Scientist: Which surface of the target does this antibody Fv cover? The target is a helix-turn-helix domain from Faecalicoccus pleomorphus.

Target sequence: MLLNIDKKETGKQIRRIMDEKGYTCKDIQNYLSLSCVQTVYRWLDGTNLPTLDNLYALSKLMGKPLDAFVVGVYAPDYPSIHIKEKQIQFYYA

Starting design: VH: QVHLVQSGAEVKEPGSSVTVSCKASGGTLSNYTISWVRQAPGQGLEWMGGIVPILGTTTSAQRFQGRVTFTADESTTTVYMDLSSLRSDDTAVYYCARSRGILIEGIPTNLFTILRSWGQGTLVTVSS VL: EIVMTQSPATLSLSSGERATLSCRASRSIEFELAWYQQKPGQAPRLLIYDALLRATGFSARFAGSGSGTEFTLTISSLQSEDSAIYYCQQYHDSEGLTFGQGTKVEIK

Computed backbone of the complex, before any changes:
């Protein structure tokens, strides 16, 4: 099963962190040296994803790890036993 | 979320001065830019200027130069606006607003931008 | 200084109608425009920023558009709670912020 990135939710996360830091689209454009500000708008509305280089730059600008921006779409392939074992360890520790 | 709490309403005599405080709770003001905006009764919004507490930089709109001072207490999350030589047309509600975060590296950007979080306002009445 | 001009001064409409508010800048401000909503006795509240981005807590009925010198705020189906004064504001000028004079929206 293929894992995909949810463009809409990823755009919302970028927007949330941008708003938390009090940045504008022009701030992001200037820091990343983007040729036009519309590139940022397309990330925020979920039309496009940033490239990996742009995500790295956003991570540095905003002081957040890369996975704070990216939202995945998962099929539930992971066994719940791994989560249960970790919970039991913390619960009885 | 940050909440901006301003000092209470004041009644002042012409020629006197007023100081309005603006304190953040649930956040900080020190590394953000802070603007002051006033609104006379029944009138629109007028930007007065602001402060960047971490840099100590202030800017005053030309209309208020020589009369307004912005300061910050670095030990608290409080900023102050002092307006001197009060006149009756200074009667207004005075707002503080938190604007942008300070960028860590050299991006050429304006210091004062979007007014994202506003204080509740402080009515200053200058009696005739 | 960048002068912001809003029109109309007052917009009286029936509930459910489409409201269109205009804001013009005296020179290009690119996309660096915010809209604020202010209800009586309250502080202004950020509604739209960067010309197009709706702030958290506002219905999709509110939409911003425009760039350069001409900007529009649209309320697609006017509700009674939308009765307020709306201000536009530029933040393009490094010398300071300026506001439009406001558009009052009221329900007949």
């Amino acid at each position: 099963m293929l894992l995909n990135i949810d463009k809409k939710e990823t755009g919302k996360q970028i927007r949330r962190i941008m708003d938390e830091k009090g940045y504008t689209c022009k701030d992001i454009q200037n820091y990343l040296s983007l040729s036009c500000v519309q590139t940022v708008y397309r990330w925020l509305d979920g039309t496009n994803l940033p490239t990996l280089d742009n995500l790295y730059a956003l991570s540095k600008l905003m002081g957040k790890p890369l996975d704070a921006f990216v939202v995945g779409v998962y099929a539930p392939d992971y066994p719940s036993i791994h989560i249960k074992e970790k919970q039991i360890q913390f619960y009885y520790a | 979320q940050v909440h901006l709490v301003q000092s209470g309403a004041e009644v002042k005599e012409p020629g006197s001065s007023v100081t309005v405080s603006c304190k953040a709770s649930g956040g900080t003001l020190s590394n953000y830019t802070i603007s002051w905006v006033r609104q006379a009764p029944g009138q629109g919004l007028e930007w007065m200027g602001g402060i960047v507490p971490i840099l100590g930089t202030t800017t005053s709109a030309q209309r208020f130069q020589g009369r307004v001072t912005f300061t910050a207490d670095e030990s608290t999350t409080t900023v102050y606006m002092d307006l001197s030589s009060l006149r009756s047309d200074d009667t207004a509600v005075y707002y503080c607003a938190r604007s942008r975060g300070i960028l860590i590296e050299g991006i050429p950007t304006n210091l004062f931008t979007i007014l994202r979080s506003w204080g509740q306002g402080t009515l200053v009445t200058v009696s005739s | 200084e960048i002068v912001m001009t809003q029109s109309p001064a007052t917009l009286s409409l029936s509930s459910g109608e489409r409201a269109t508010l205009s804001c013009r800048a005296s020179r290009s401000i690119e996309f660096e425009l915010a809209w604020y909503q202010q209800k009586p006795g309250q502080a202004p509240r950020l509604l739209i920023y960067d010309a197009l981005l709706r702030a958290t807590g506002f219905s999709a009925r509110f939409a911003g558009s425009g760039s350069g010198t001409e900007f529009t705020l649209t309320i697609s189906s006017l509700q009674s709670e939308d009765s307020a004064i709306y201000y536009c504001q530029q933040y393009h000028d490094s010398e300071g912020l300026t506001f439009g004079q406001g558009t009052k929206v009221e329900i007949k």

Colleague: It covers a largely helical face, from R15 through the G22–T24 loop to Y31, plus a patch around V37, Y41 and L44. Numbering is sequential along each chain. HC and LC mark the binder's heavy and light chains, and unprefixed residues are the target's. All structures and binding effects here are computed, not measured.

Scientist: Summarise what LC A55W, in CDR-L2, does to binding.

Colleague: Predicted binding is enhanced, so this becomes the best design so far. Alanine only grazes R15, whereas tryptophan packs against D19. LC Y49 also gains packing on D19, while HC R116 loses its salt bridge to it. The added packing apparently outweighs that loss.

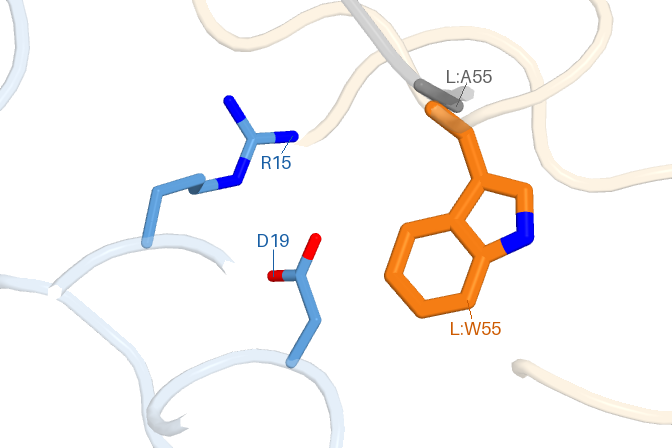
LC A55W is shown near R15 and D19, with the old side chain gray, the new one orange and target residues blue. Only one of the repeated predictions is pictured each time, with dashes for its possible hydrogen bonds; the discussion ignores those that don't recur across predictions.

Scientist: Is LC Y91R, in CDR-L3, expected to keep, gain or lose binding?

Colleague: It is likely to lose a great deal against the best design so far. Tyrosine only brushes T24, yet arginine leaves no reliably placed complex. So slight a contact doesn't explain the loss.

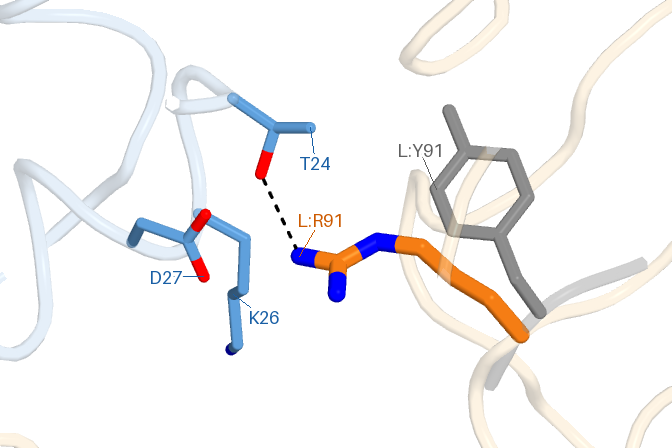
LC Y91R is shown with T24, K26 and D27.

Scientist: Would the framework replacement LC Y49I be preferred?

Colleague: No, the best design so far is predicted to bind far better. Tyrosine hydrogen-bonds to R15 and D19 and packs against them and M18. Isoleucine scarcely reaches these residues, and LC E32 loses its salt bridge to K26. A short, branched side chain seems unable to cover this surface.

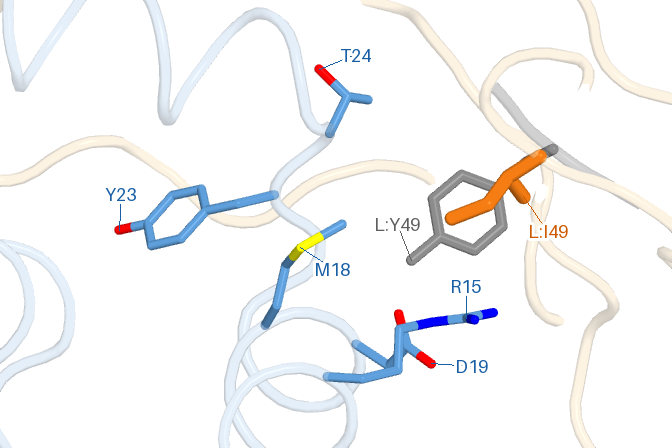
LC Y49I is shown with R15, M18, D19, Y23 and T24.

Scientist: Does HC L103S, in CDR-H3, bind more tightly or more loosely?

Colleague: More loosely, by prediction. Leucine rests against Y23, while serine makes only glancing contact with Y23 and L61. That suggests the site wants more nonpolar bulk.

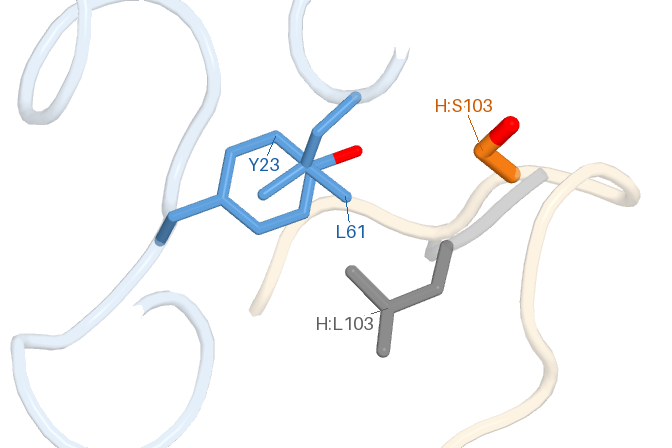
HC L103S is shown with Y23 and L61.

Scientist: Does LC F31S, in CDR-L1, weaken or strengthen the association?

Colleague: It greatly weakens the modelled association. Phenylalanine packs against V37 and Y41, but serine just skims Y41, and LC D50 loses its packing on T24 and C25. Removing the ring probably uncovers a hydrophobic patch and unsettles nearby contacts.

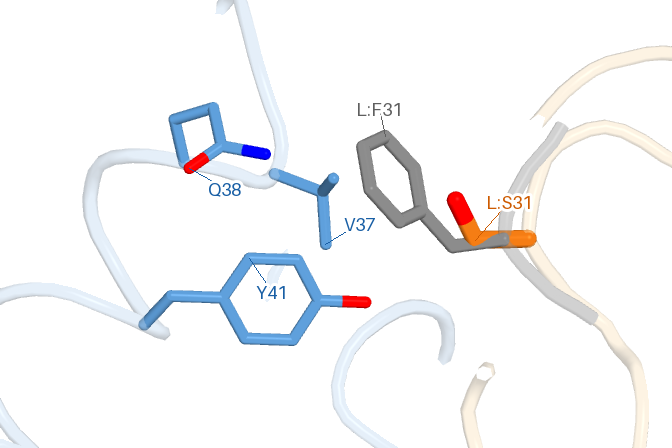
LC F31S is shown with V37, Q38 and Y41.

Scientist: What is the consequence of HC R100Y, in CDR-H3?

Colleague: Sharply reduced predicted binding. Arginine forms a salt bridge with D27, and with tyrosine there is no dependable binding geometry. A neutral ring presumably cannot stand in for that charge pair.

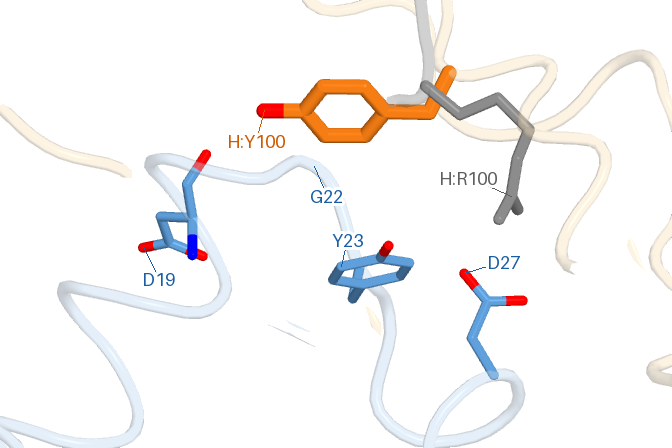
HC R100Y is shown with D19, G22, Y23 and D27.

Scientist: Should LC E32Y, in CDR-L1, keep, gain or lose binding?

Colleague: It is expected to lose heavily. Glutamate lies against K26 and pairs with its positive charge. With tyrosine the complex cannot be placed with confidence, perhaps because of the missing charge, the extra bulk or both.

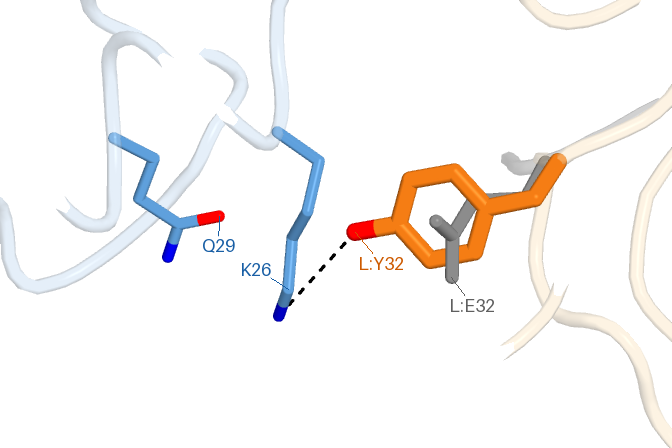
LC E32Y is shown with K26 and Q29.

Scientist: Would LC L53S, in CDR-L2, engage the target better?

Colleague: No, the prediction strongly favors the best design so far. Leucine nestles among R15, Y41 and L44, and the serine variant finds no convincing position on the target. A small polar group likely leaves that largely nonpolar site unfilled.

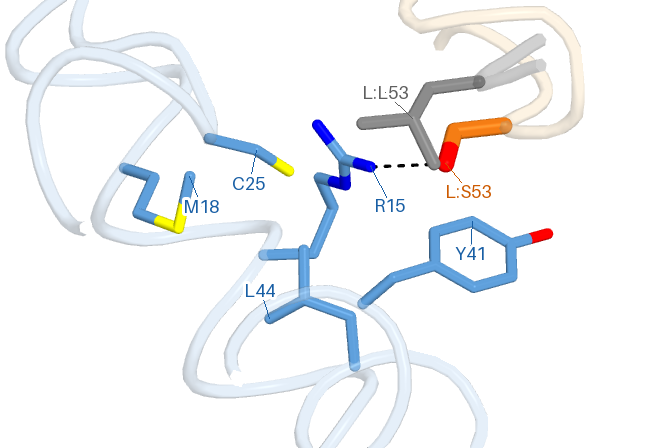
LC L53S is shown with R15, M18, C25, Y41 and L44.

Scientist: Is binding tighter or looser with HC R116E, in CDR-H3?

Colleague: Much looser, as modelled. In the best design so far, arginine hydrogen-bonds to the D19 backbone and packs on G22. Glutamate gives no trustworthy complex. It cannot donate that hydrogen bond, and its charge may be repelled by D19 and E20.

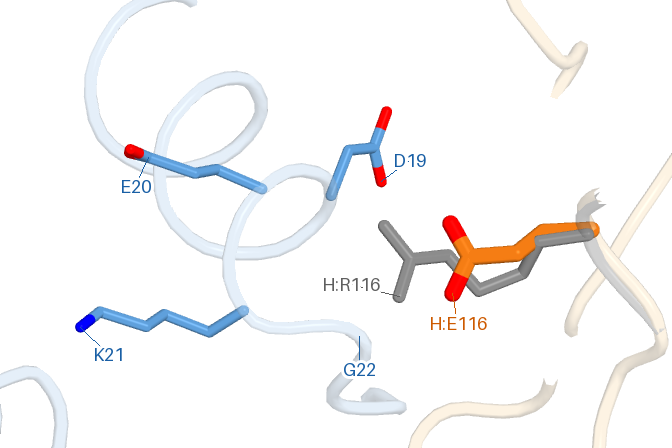
HC R116E is laid onto the earlier design's pose, with D19, E20, K21 and G22.

Scientist: Does LC L53M strengthen or weaken the association?

Colleague: It is predicted to weaken it severely. Leucine's packing on R15, Y41 and L44 gives way to an uncertain arrangement of the complex. Methionine is also nonpolar, but longer and unbranched, so hydrophobicity alone seems insufficient.

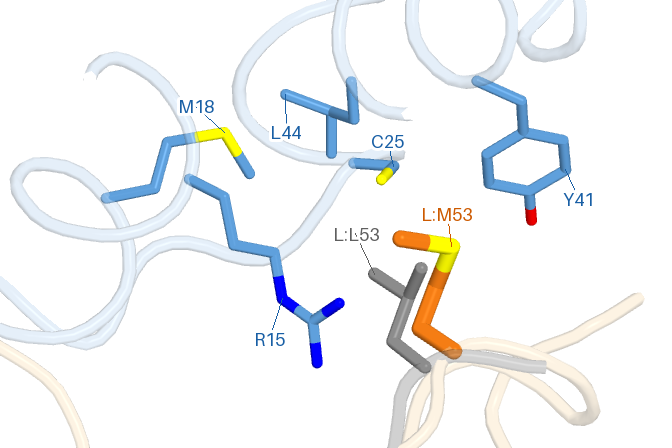
LC L53M is shown with R15, M18, C25, Y41 and L44.

Scientist: Summarise the effect of LC L53V.

Colleague: Computed binding is greatly reduced, again without a reliable placement. Valine is branched but a carbon shorter, and may fall short of the residues leucine touches.

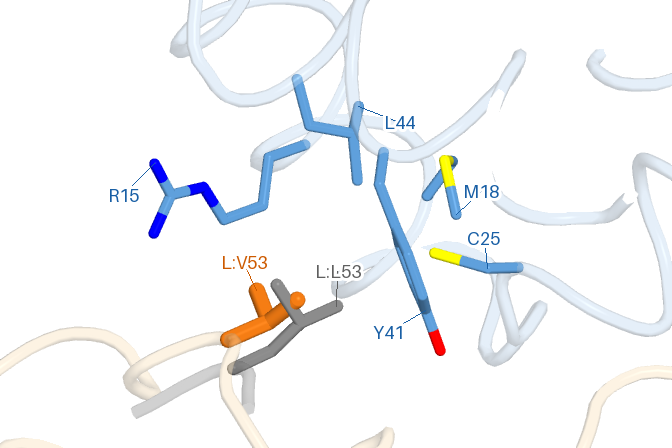
LC L53V is shown with R15, M18, C25, Y41 and L44.

Scientist: Is LC L53I likely to keep, gain or lose binding?

Colleague: Likely to lose much of it, and the model cannot settle on a complex. Isoleucine matches leucine's size but branches nearer the backbone. Taken together, these steps suggest that the site among R15, Y41 and L44 needs leucine's particular shape.

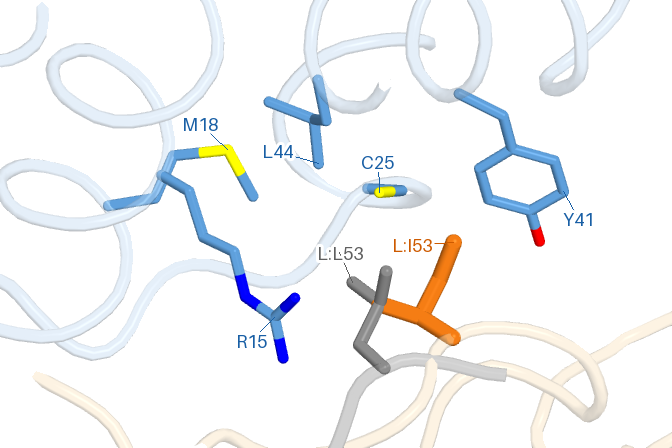
LC L53I is shown with R15, M18, C25, Y41 and L44.

Scientist: Would HC Y32F, in CDR-H1, be preferred?

Colleague: Yes, it is predicted to bind better, and joins LC W55 in the best design so far. Tyrosine hydrogen-bonds to the E20 backbone. Phenylalanine packs against K21 and G22 instead, and HC R116 gains a hydrogen bond to the Y23 backbone. Without its hydroxyl, the ring may be freer to settle against the turn.

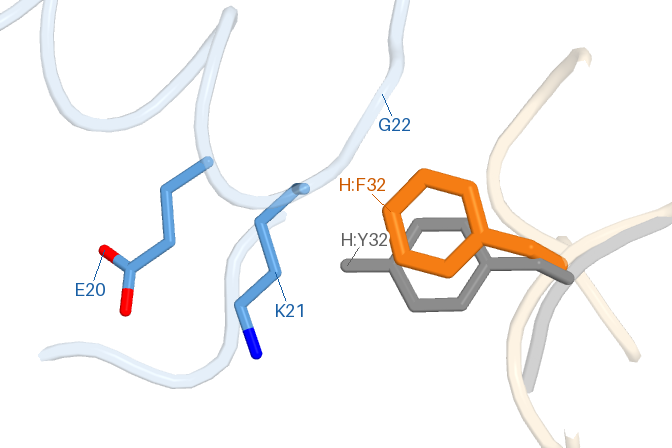
HC Y32F is shown with E20, K21 and G22.

Scientist: Does HC L103I bind more tightly or more loosely?

Colleague: Neither; predicted binding is about the same, so leucine stays. Isoleucine keeps the packing on Y23 and adds D27 and L61, with no clear benefit. Given the serine result, this position seems to need nonpolar bulk while tolerating a change of shape.

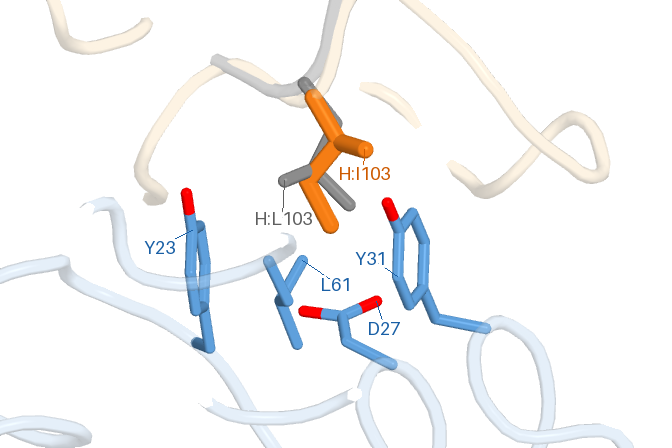
HC L103I is shown with Y23, D27, Y31 and L61.

Scientist: Does HC R116Y weaken or strengthen the association?

Colleague: It weakens it drastically in the prediction. Arginine now hydrogen-bonds to the backbone of G22 and Y23 and packs on G22, whereas tyrosine yields no credible arrangement. Since a neutral replacement fares poorly too, repulsion alone cannot explain this position. Arginine's reach and hydrogen-bond donors probably matter.

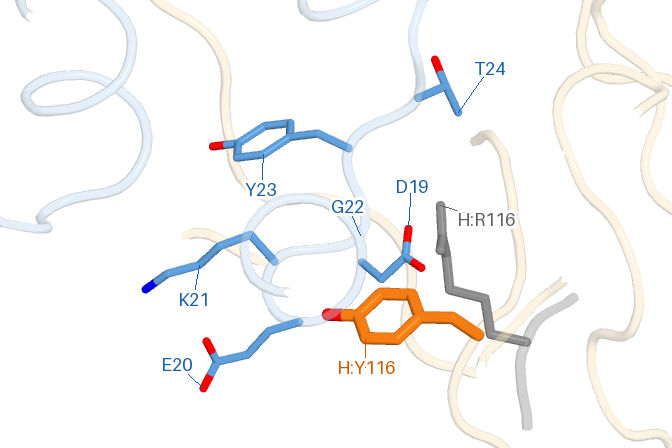
HC R116Y is shown with D19, E20, K21, G22, Y23 and T24.

Scientist: What does LC Y49F do to binding?

Colleague: Predicted binding is essentially unaltered, and tyrosine stays. Phenylalanine still packs on R15 and M18, but gives up the hydrogen bonds to R15 and D19 and the packing on D19. LC L53 also loses its packing on R15. Set beside the isoleucine result, this suggests the ring matters more than the hydroxyl.

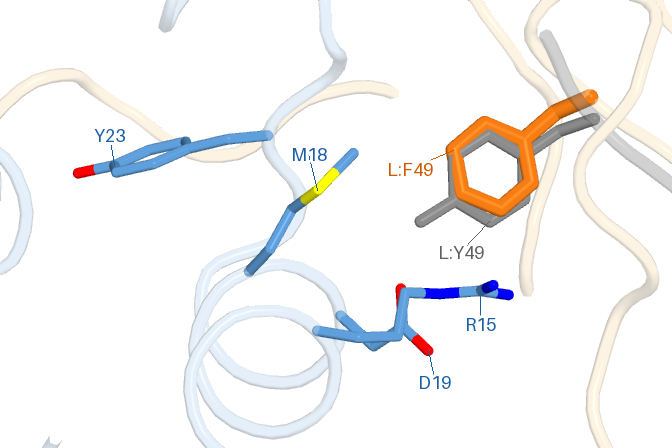
LC Y49F is shown with R15, M18, D19 and Y23.

Scientist: Is LC D50S, in CDR-L2, expected to keep, gain or lose binding?

Colleague: It is expected to lose a lot. Aspartate packs on T24, C25 and Y41, hydrogen-bonds to the C25 backbone, and bonds to Y41 through its own backbone. Serine retains only the Y41 packing. HC T113 picks up T24, but LC Y49 slips off M18 and LC L53 off L44. The carboxylate's hold on the target backbone may steady this whole region.

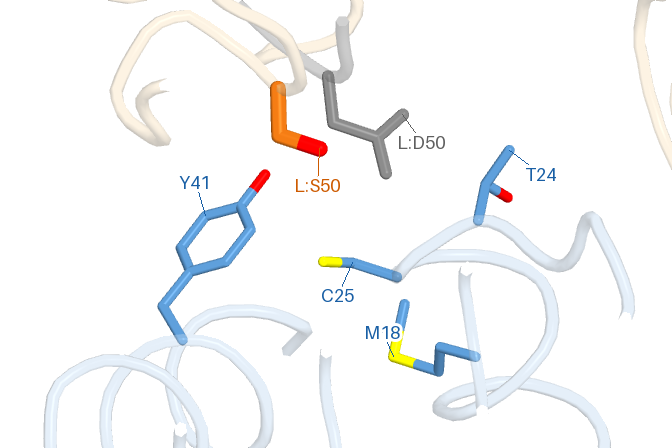
LC D50S is shown with M18, T24, C25 and Y41.

Scientist: Would LC F31W be preferred for engaging the target?

Colleague: Yes, its predicted binding is better, and it is carried forward. Phenylalanine packs on V37, Q38 and Y41, while tryptophan keeps V37 and trades the others for K26 and Q29. The backbones of HC I102 and HC I104 gain hydrogen bonds to Y23, and HC I107 loses its packing on Y31. The broader ring may help directly or through that shift in CDR-H3.

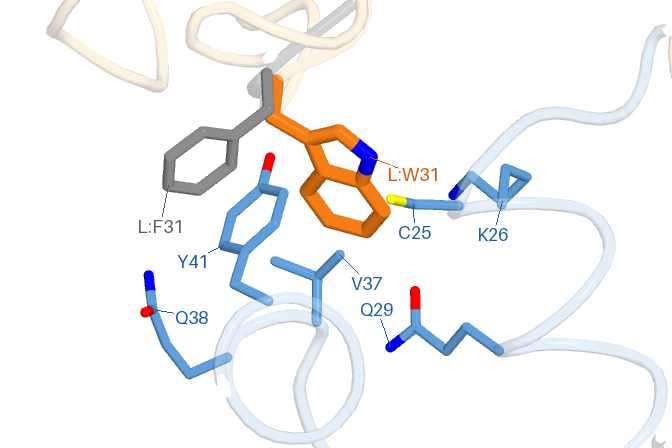
LC F31W is shown with C25, K26, Q29, V37, Q38 and Y41.

Scientist: Which design is best overall?

Colleague: The one combining LC A55W, HC Y32F and LC F31W. It is predicted to bind far better than the start, with a confidently modelled interface.

Final design: VH: QVHLVQSGAEVKEPGSSVTVSCKASGGTLSNFTISWVRQAPGQGLEWMGGIVPILGTTTSAQRFQGRVTFTADESTTTVYMDLSSLRSDDTAVYYCARSRGILIEGIPTNLFTILRSWGQGTLVTVSS VL: EIVMTQSPATLSLSSGERATLSCRASRSIEWELAWYQQKPGQAPRLLIYDALLRWTGFSARFAGSGSGTEFTLTISSLQSEDSAIYYCQQYHDSEGLTFGQGTKVEIK

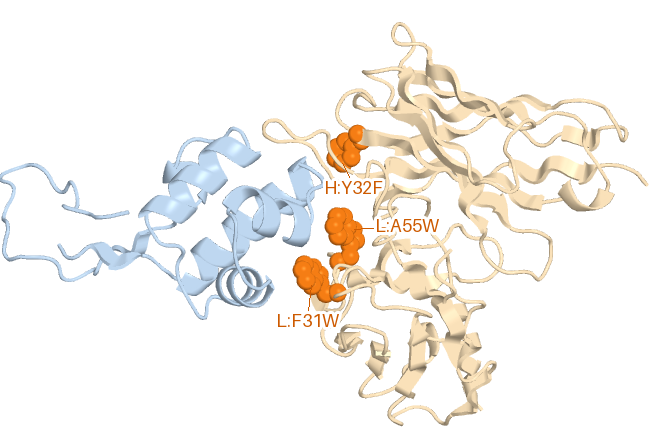
The whole final complex is shown with the target pale blue, the binder pale orange and side chains that differ from the start as orange spheres.

Scientist: So what does this target want from a binder?

Colleague: The predictions favor aromatic rings around a set of exacting anchors. The favored rings are tryptophan at LC 55 against D19, tryptophan at LC 31 against K26, Q29 and V37, phenylalanine at HC 32 against K21 and G22, and tyrosine or phenylalanine at LC 49 over R15 and M18.

For anchors, they favor leucine at LC 53 among R15, Y41 and L44, aspartate at LC 50 by the C25 backbone, and glutamate at LC 32 beside K26. Arginine suits both HC 100, opposite D27, and HC 116, along the backbone of G22 and Y23. HC 103 takes leucine or isoleucine against Y23, and LC 91 does better as tyrosine than arginine.

They argue against shrinking the packing residues to serine, exchanging the charged anchors for tyrosine, reversing the charge at HC 116, dropping the ring at LC 49, or putting even a close relative of leucine at LC 53.